# Substitutions in a nanobody against a staphylococcal DUF309 protein

The target was a DUF309 domain-containing protein from Staphylococcus.

Target sequence, possibly one domain of the protein: MHQQLIEFYVQFHQKQHYFLCHDILEDAWKAQASFTKEDPVVALILIATGCYHHRRGNFAGAHRSYKKALNTIRQHDEATYKDLGVKYHQFEVLLIQLIASTERKQCFTPIVIPLTHKMLENILTHYPNYHILTTVTASPYILHHHKLRNRDEVIEARMQALQNKKR

Starting nanobody (VHH): EVQLVESGGGLVQAGGSLRLSCAASGFNFSLVFVTWYRQAPGKEREWVAAISSEDITNYADSVKGRFTISRDNSKNTVYLQMNSLKPEDTAVYYCNVKDLSPRVGIDVYWGQGTQVTVSS

Structure prediction before any mutation:
Amino acid sequence: MHQQLIEFYVQFHQKQHYFLCHDILEDAWKAQASFTKEDPVVALILIATGCYHHRRGNFAGAHRSYKKALNTIRQHDEATYKDLGVKYHQFEVLLIQLIASTERKQCFTPIVIPLTHKMLENILTHYPNYHILTTVTASPYILHHHKLRNRDEVIEARMQALQNKKR
Amino acid sequence: EVQLVESGGGLVQAGGSLRLSCAASGFNFSLVFVTWYRQAPGKEREWVAAISSEDITNYADSVKGRFTISRDNSKNTVYLQMNSLKPEDTAVYYCNVKDLSPRVGIDVYWGQGTQVTVSS
């Protein structure tokens, strides 16, 4: 999963390709010998789903995804999220702020997942030109990928399958 | 206050060698990722070599086997040893420091650059 985390963070921060971010980690998560919706990586999948909905103006979908992400991280400890390259407490603060933003129907602005120094070095080692895009991407392909297929329905179906496994 | 100063550029004949230095003051050197870039006239800036805080190195294919990046933390300095120089290595070379100390994101700093000219 280490390489998939690097690719996730690059796509998330540099490209804002949230649909691809979801697919990268969902595939890596389901490749494990056992997986549940309670797994800590699911929070990263859910923030990508949340950002996808939020940018499209789907505040209700974004709100649900961010809330599920917050609930997931609160079932794990700081050391667990450090292993994923995430600063736990700053990530919790970010999710609380995103939930409030969607409740107020505030327009999406790009977000930065708070990464550990070790993960940042791993990213930079593989992608020396890595940078964080601070404005919403202008790429029509990334913004409107759904024209090639029903991406919202695919994402929701995958999230529904995840929730069904919890039950 | 942070400061980056590159030195060691100059004019050299093809096949020769130069050693570039990047003196980086004001940083916690255990939390920096250092990259050399270069830019020839009329071309985009390209990365050349990188070194992590743990001395993990990486090189562009065009310089592998000819260039060596290294660091000396006691002097807050990163070096680029350039051997077997070619005319196509002619460029302004820039030191780039990515400071990982911020709680979120990274801070990026550029030096002013040092000219390397390789004559045939």

The site centred on a target helix bearing His117, Leu120, Glu121, Leu124 and Thr125, and the following loop with Pro128, Asn129 and Tyr130. It extended to Val112, Pro114, Lys87 and Gln90. Numbering runs sequentially along each chain, not by an antibody scheme. All structures and binding effects here were predicted by computation, not measured.

Initially, nanobody CDR1 and CDR2 met the helix, framework residues Tyr37 and Trp47 met the loop, and CDR3 reached from the helix to target Lys87. Each mutant was made from, and compared with, the current lead, the best design up to that point.

## G105S

Replacing Gly105 in CDR3 with serine was predicted to weaken binding greatly. The glycine had only grazed target Val112, Leu120 and Ile132, and the mutant could not be placed reliably on the target. A hydroxyl may have been unwelcome among these nonpolar side chains. The starting design remained the lead.

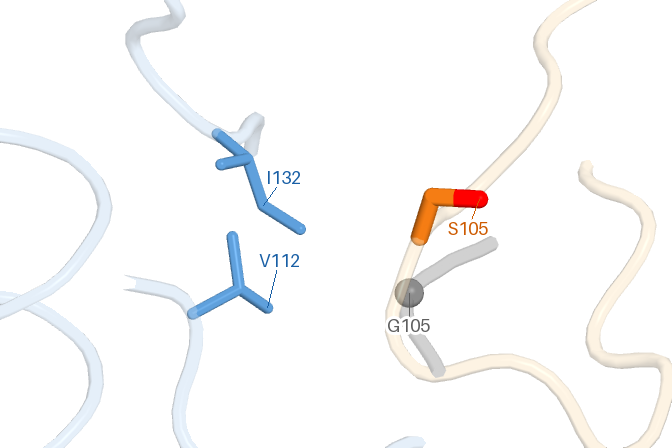
G105S beside target Val112 and Ile132, with the old side chain in gray, the new one in orange and target residues in blue. Dashes in these pictures mark polar contacts in a single prediction; a bond that most other predictions lack is treated as absent in the text.

## I56K/R103Y

Combining I56K in CDR2 with R103Y in CDR3 gave a large predicted gain. Tyr103 kept the arginine's backbone hydrogen bond to target Lys87 and added packing against Gln90. Lys56 brushed target Asn122, whereas isoleucine had made no consistent contact. Elsewhere, nanobody Ala50 settled against target Pro128, and nanobody Glu54 lost its salt bridge to target Lys118.

The added packing, or removing a positive charge near target Lys87, may have helped, but neither substitution was tested alone. Both were carried forward in the new lead.

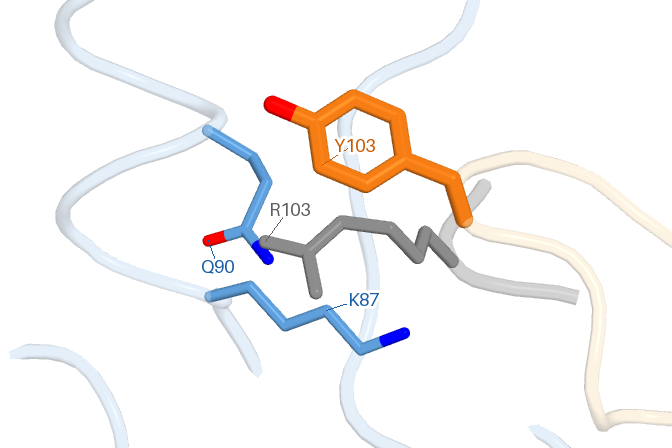
R103Y with target Lys87 and Gln90.

## G105L

Leucine at CDR3 position 105 left computed binding about the same. The glycine's faint contacts disappeared and the leucine found no steady partner, while nanobody Leu100 gained packing against target Leu124. Since a larger residue was tolerated, simple crowding seemed a poor explanation for the serine result, although the two mutants had different parents. The lead kept glycine.

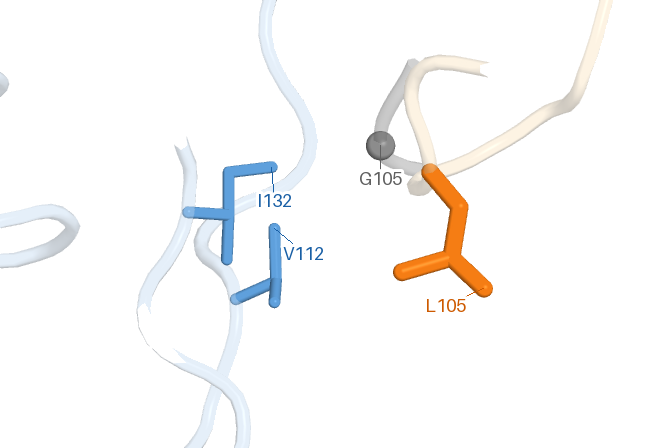
G105L with target Val112 and Ile132.

## A50G/K56R

The CDR2 pair A50G/K56R was predicted to bind far worse. Arg56 formed a salt bridge with target Glu121, but Gly50 lacked the methyl group that had rested on target Pro128. Nanobody Lys98 also lost a hydrogen bond to that proline's backbone. A looser hold on the loop may have outweighed the new charge pair, and the mutant was dropped.

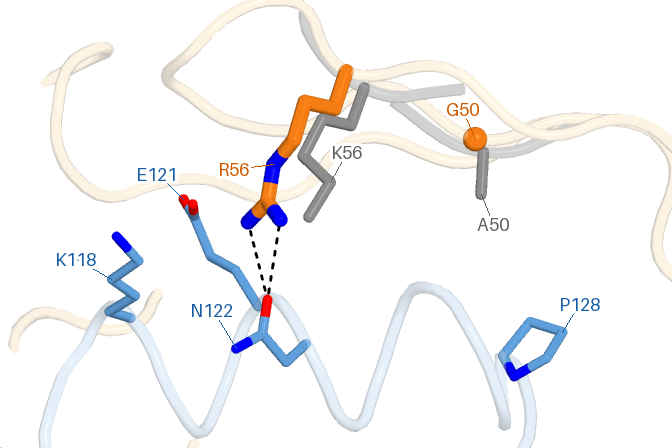
A50G/K56R with target Lys118, Glu121, Asn122 and Pro128.

## S53Y/L100E

Computed binding went down sharply with S53Y in CDR2 and L100E in CDR3. Ser53 had hydrogen-bonded to target Glu121 through both backbone and side chain. Leu100 had lain against target Leu120 and Glu121, with a backbone hydrogen bond to His117. No dependable binding mode emerged. Tyrosine may have been too bulky, or glutamate repelled by target Glu121. Neither was kept.

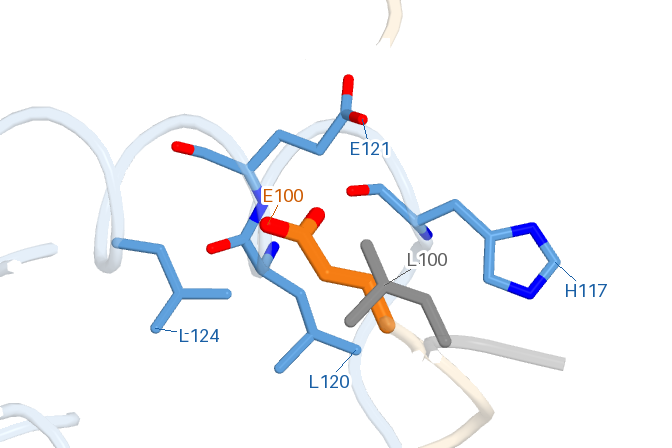
L100E laid onto the earlier design's pose, with target His117, Leu120, Glu121 and Leu124.

## L31V/S101Y

Predicted affinity was much lower with L31V in CDR1 and S101Y in CDR3. Both original residues had faced target His117, the leucine packing against it and the serine just reaching it. Shortening one and enlarging the other may have spoiled that fit, but the modelled complex was too uncertain to tell. The lead was unchanged.

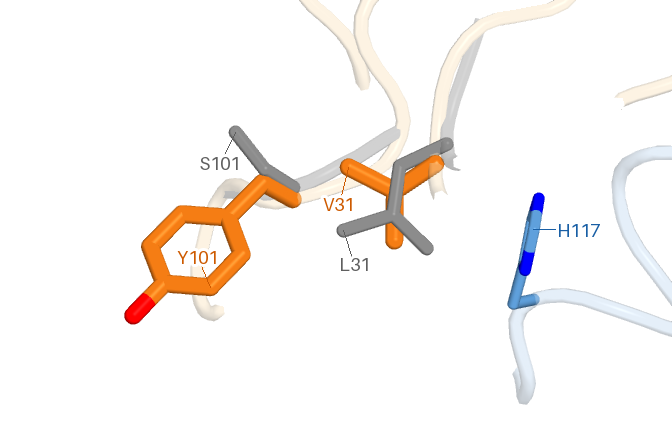
L31V/S101Y with target His117.

## S52N

The CDR2 substitution S52N produced a large predicted loss and was set aside. Like serine, asparagine only skimmed target Glu121 and Thr125, so its own contacts did not explain the result. Nanobody Ala50 lost its packing on target Pro128, and nanobody Glu54 no longer sat near the like-charged target Glu121, suggesting that CDR2 had shifted.

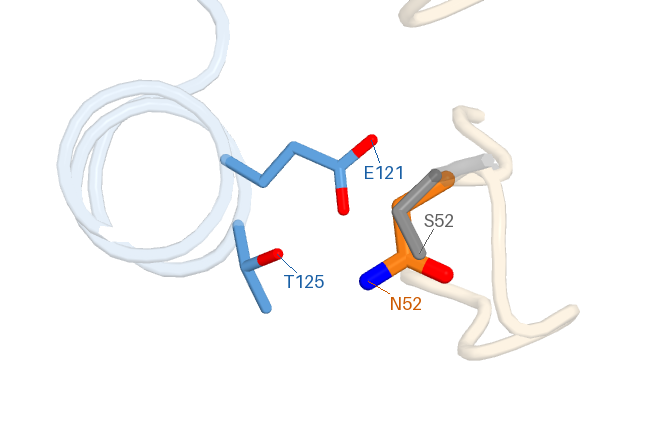
S52N with target Glu121 and Thr125.

## I106V

Trimming CDR3 Ile106 to valine was predicted to weaken binding greatly. Isoleucine had spanned target Leu120 and Tyr130, whereas valine, one carbon smaller, reached only Leu120. Nanobody Ala50 and Lys98 also lost their contacts with target Pro128. The extra reach apparently helped seat the nanobody against the loop, and isoleucine stayed.

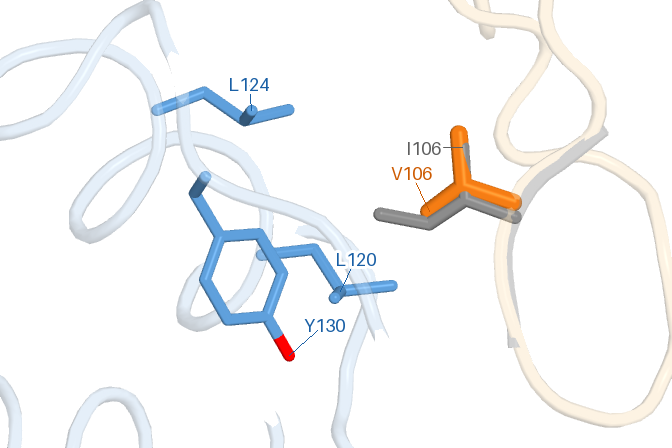
I106V with target Leu120, Leu124 and Tyr130.

## Y103V

With valine replacing Tyr103 in CDR3, the nanobody was predicted to bind better. Both the backbone hydrogen bond to target Lys87 and the packing against Gln90 persisted, so an aromatic ring was unnecessary for either. A compact, beta-branched residue may have steadied CDR3, though the contacts offered no explanation. This mutant became the current lead.

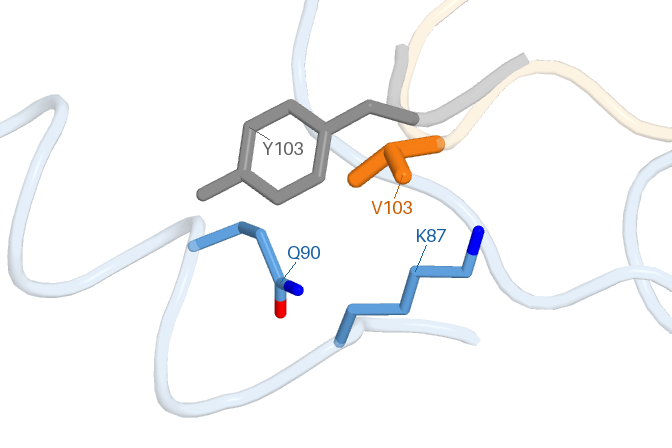
Y103V with target Lys87 and Gln90.

## A50I/E54H

Computed binding went down with A50I/E54H in CDR2. Ile50 touched target Thr125 as well as Pro128, and His54 replaced a like-charge approach to target Glu121 with a hydrogen bond. Both changes looked helpful and neither accounted for the loss, a reminder that added contacts need not improve a design. The lead stood.

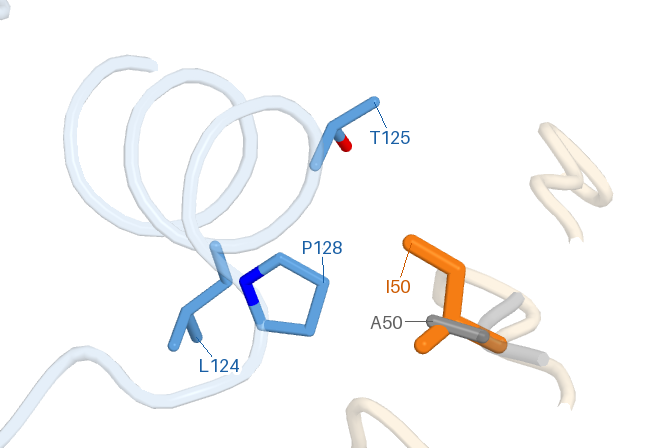
A50I with target Leu124, Thr125 and Pro128.

## K56T/V104P

Pairing K56T in CDR2 with V104P in CDR3 brought a large predicted loss. Position 56 remained peripheral, but Pro104 gave up valine's packing against target Val112 and Pro114. The backbone hydrogen bonds from nanobody Leu100 to target His117 and from nanobody Val103 to target Lys87 vanished. Leu100 also moved its packing from target Leu120 to His117 and Leu124.

Proline restricts the backbone and may have reshaped CDR3, although threonine's share was unknown. The pair was discarded.

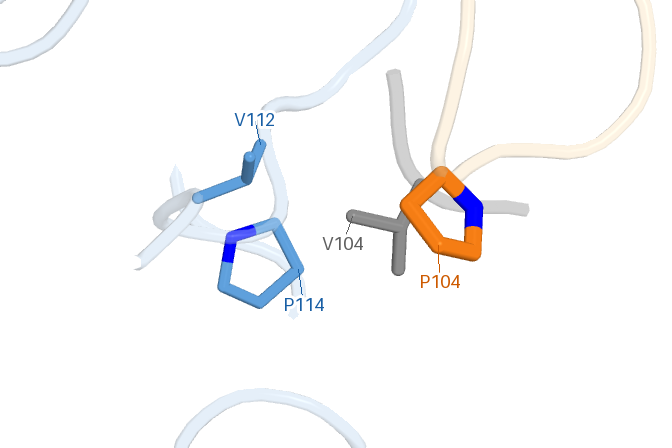
V104P with target Val112 and Pro114.

## F33A/A50W

The mutant carrying F33A in CDR1 and A50W in CDR2 was predicted to bind much worse. Phe33 had covered target Leu124 and Thr125, and Ala50 had fitted against target Pro128. No trustworthy complex was obtained. Removing the ring may have left a gap, or tryptophan may have crowded the loop. Neither substitution was retained.

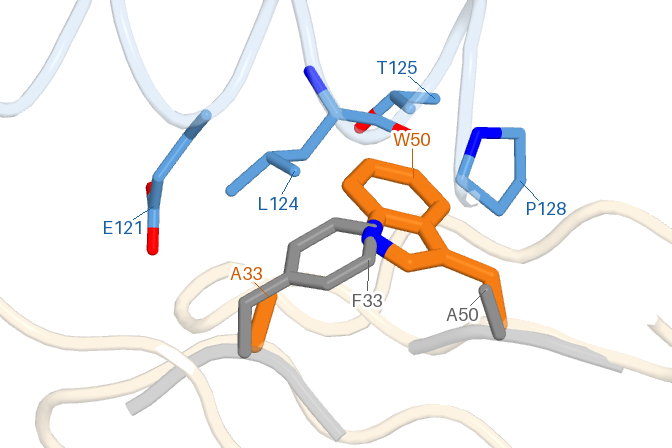
F33A/A50W laid onto the earlier design's pose, with target Glu121, Leu124, Thr125 and Pro128.

## F33Y/N58S

Predicted affinity was far lower with F33Y in CDR1 and N58S in CDR2. The ring at position 33 still met target Leu124 but traded Thr125 for Glu121. The shorter Ser58 lost asparagine's hydrogen bond to the target Thr125 backbone, and nanobody Ala50 and Lys98 let go of target Pro128. Either substitution could have loosened this region, and the lead kept neither.

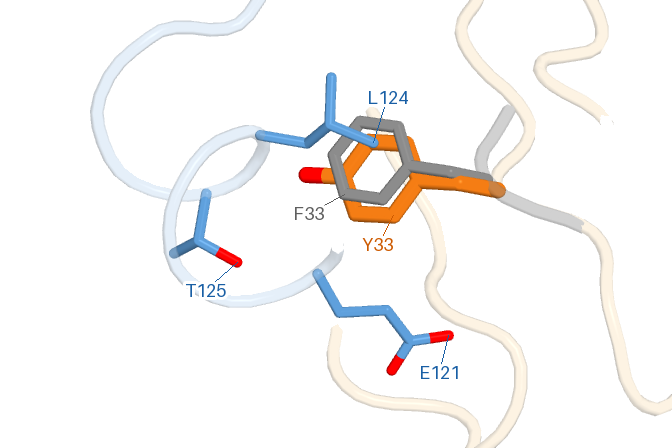
F33Y with target Glu121, Leu124 and Thr125.

## F33L

On its own, F33L in CDR1 was predicted to weaken binding severely, leaving no convincing placement on the target. Leucine is also hydrophobic, so the surface at target Leu124 and Thr125 probably favored phenylalanine's size and flat shape. Phe33 stayed.

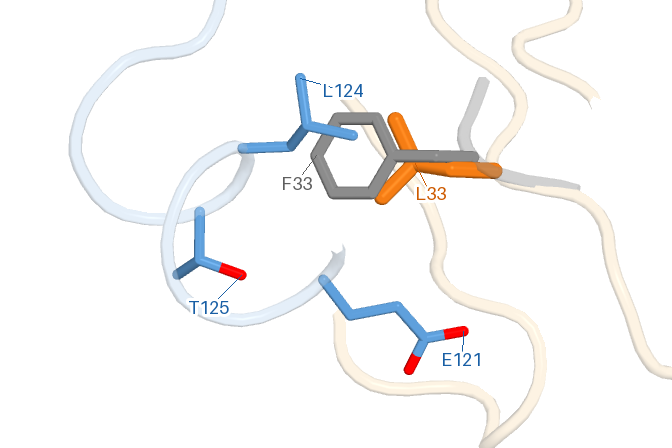
F33L with target Glu121, Leu124 and Thr125.

## K56R/V103R

Arginines at CDR2 position 56 and CDR3 position 103 sent computed binding steeply down. Lys56 had lightly touched target Asn122 and Thr125, while Val103 had engaged target Lys87 and Gln90. The mutant's orientation was unresolved. Repulsion from target Lys87 was plausible, but the starting design had docked with Arg103, and Arg56 had appeared in another losing pair. The current lead held.

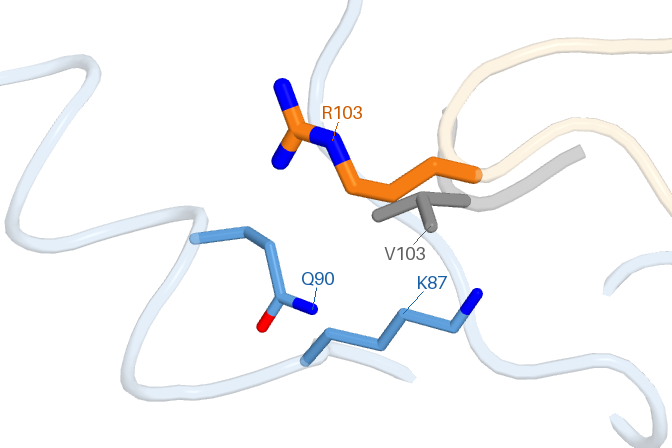
V103R with target Lys87 and Gln90.

## V32K

Changing CDR1 Val32 to lysine gave a large predicted loss and was not adopted. Valine had scarcely reached target Glu121, and offering an opposite charge yielded no reliable complex. So slight a contact explained little, but valine may have supported its nanobody neighbors Leu31 and Phe33.

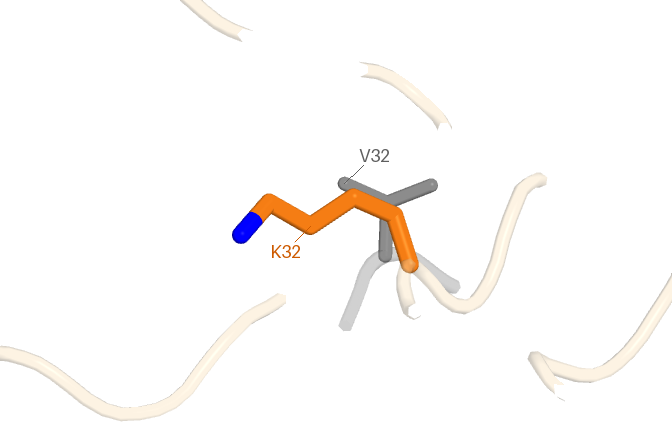
V32K, with no target residue close enough to be drawn.

## The final design

The best design was the Y103V mutant, which differed from the start by I56K/R103V. It was predicted to bind far better than the starting nanobody, with a confidently modelled interface.

Final sequence: EVQLVESGGGLVQAGGSLRLSCAASGFNFSLVFVTWYRQAPGKEREWVAAISSEDKTNYADSVKGRFTISRDNSKNTVYLQMNSLKPEDTAVYYCNVKDLSPVVGIDVYWGQGTQVTVSS

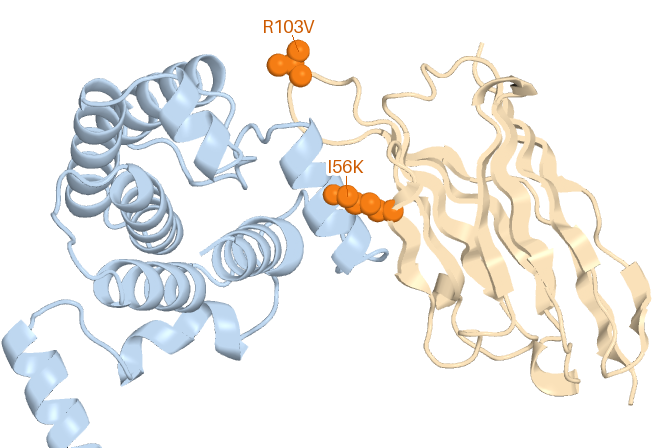
The final complex, with the target in pale blue, the nanobody in pale orange and the side chains changed by I56K/R103V as orange spheres.

## What this target wants from a binder

The predictions favored closely fitted nonpolar side chains along the target helix. The clearest cases were nanobody Phe33, over target Leu124 and Thr125, and nanobody Ile106, across target Leu120 and Tyr130. Nanobody Leu31, Leu100 and Val104 extended the packing, though they were changed only in pairs.

Target Pro128 was held by nanobody Tyr37, Trp47, the small Ala50 and Lys98, and several predicted losses coincided with a loosening there. Hydrogen bonds also came from nanobody Ser53 and Asn58, and from the backbone at positions 100 and 103. At 103, compact valine was preferred to tyrosine. Lysine at 56 accompanied a gain, but its own contribution was never isolated.

The predictions argued against shrinking nanobody Phe33 or Ile106, and against Lys32, Asn52 or Ser105, even though those last positions originally made little contact. Paired substitutions suggested, less firmly, avoiding an acid at 100, arginine at 56 or 103, proline at 104, and a size change at 50.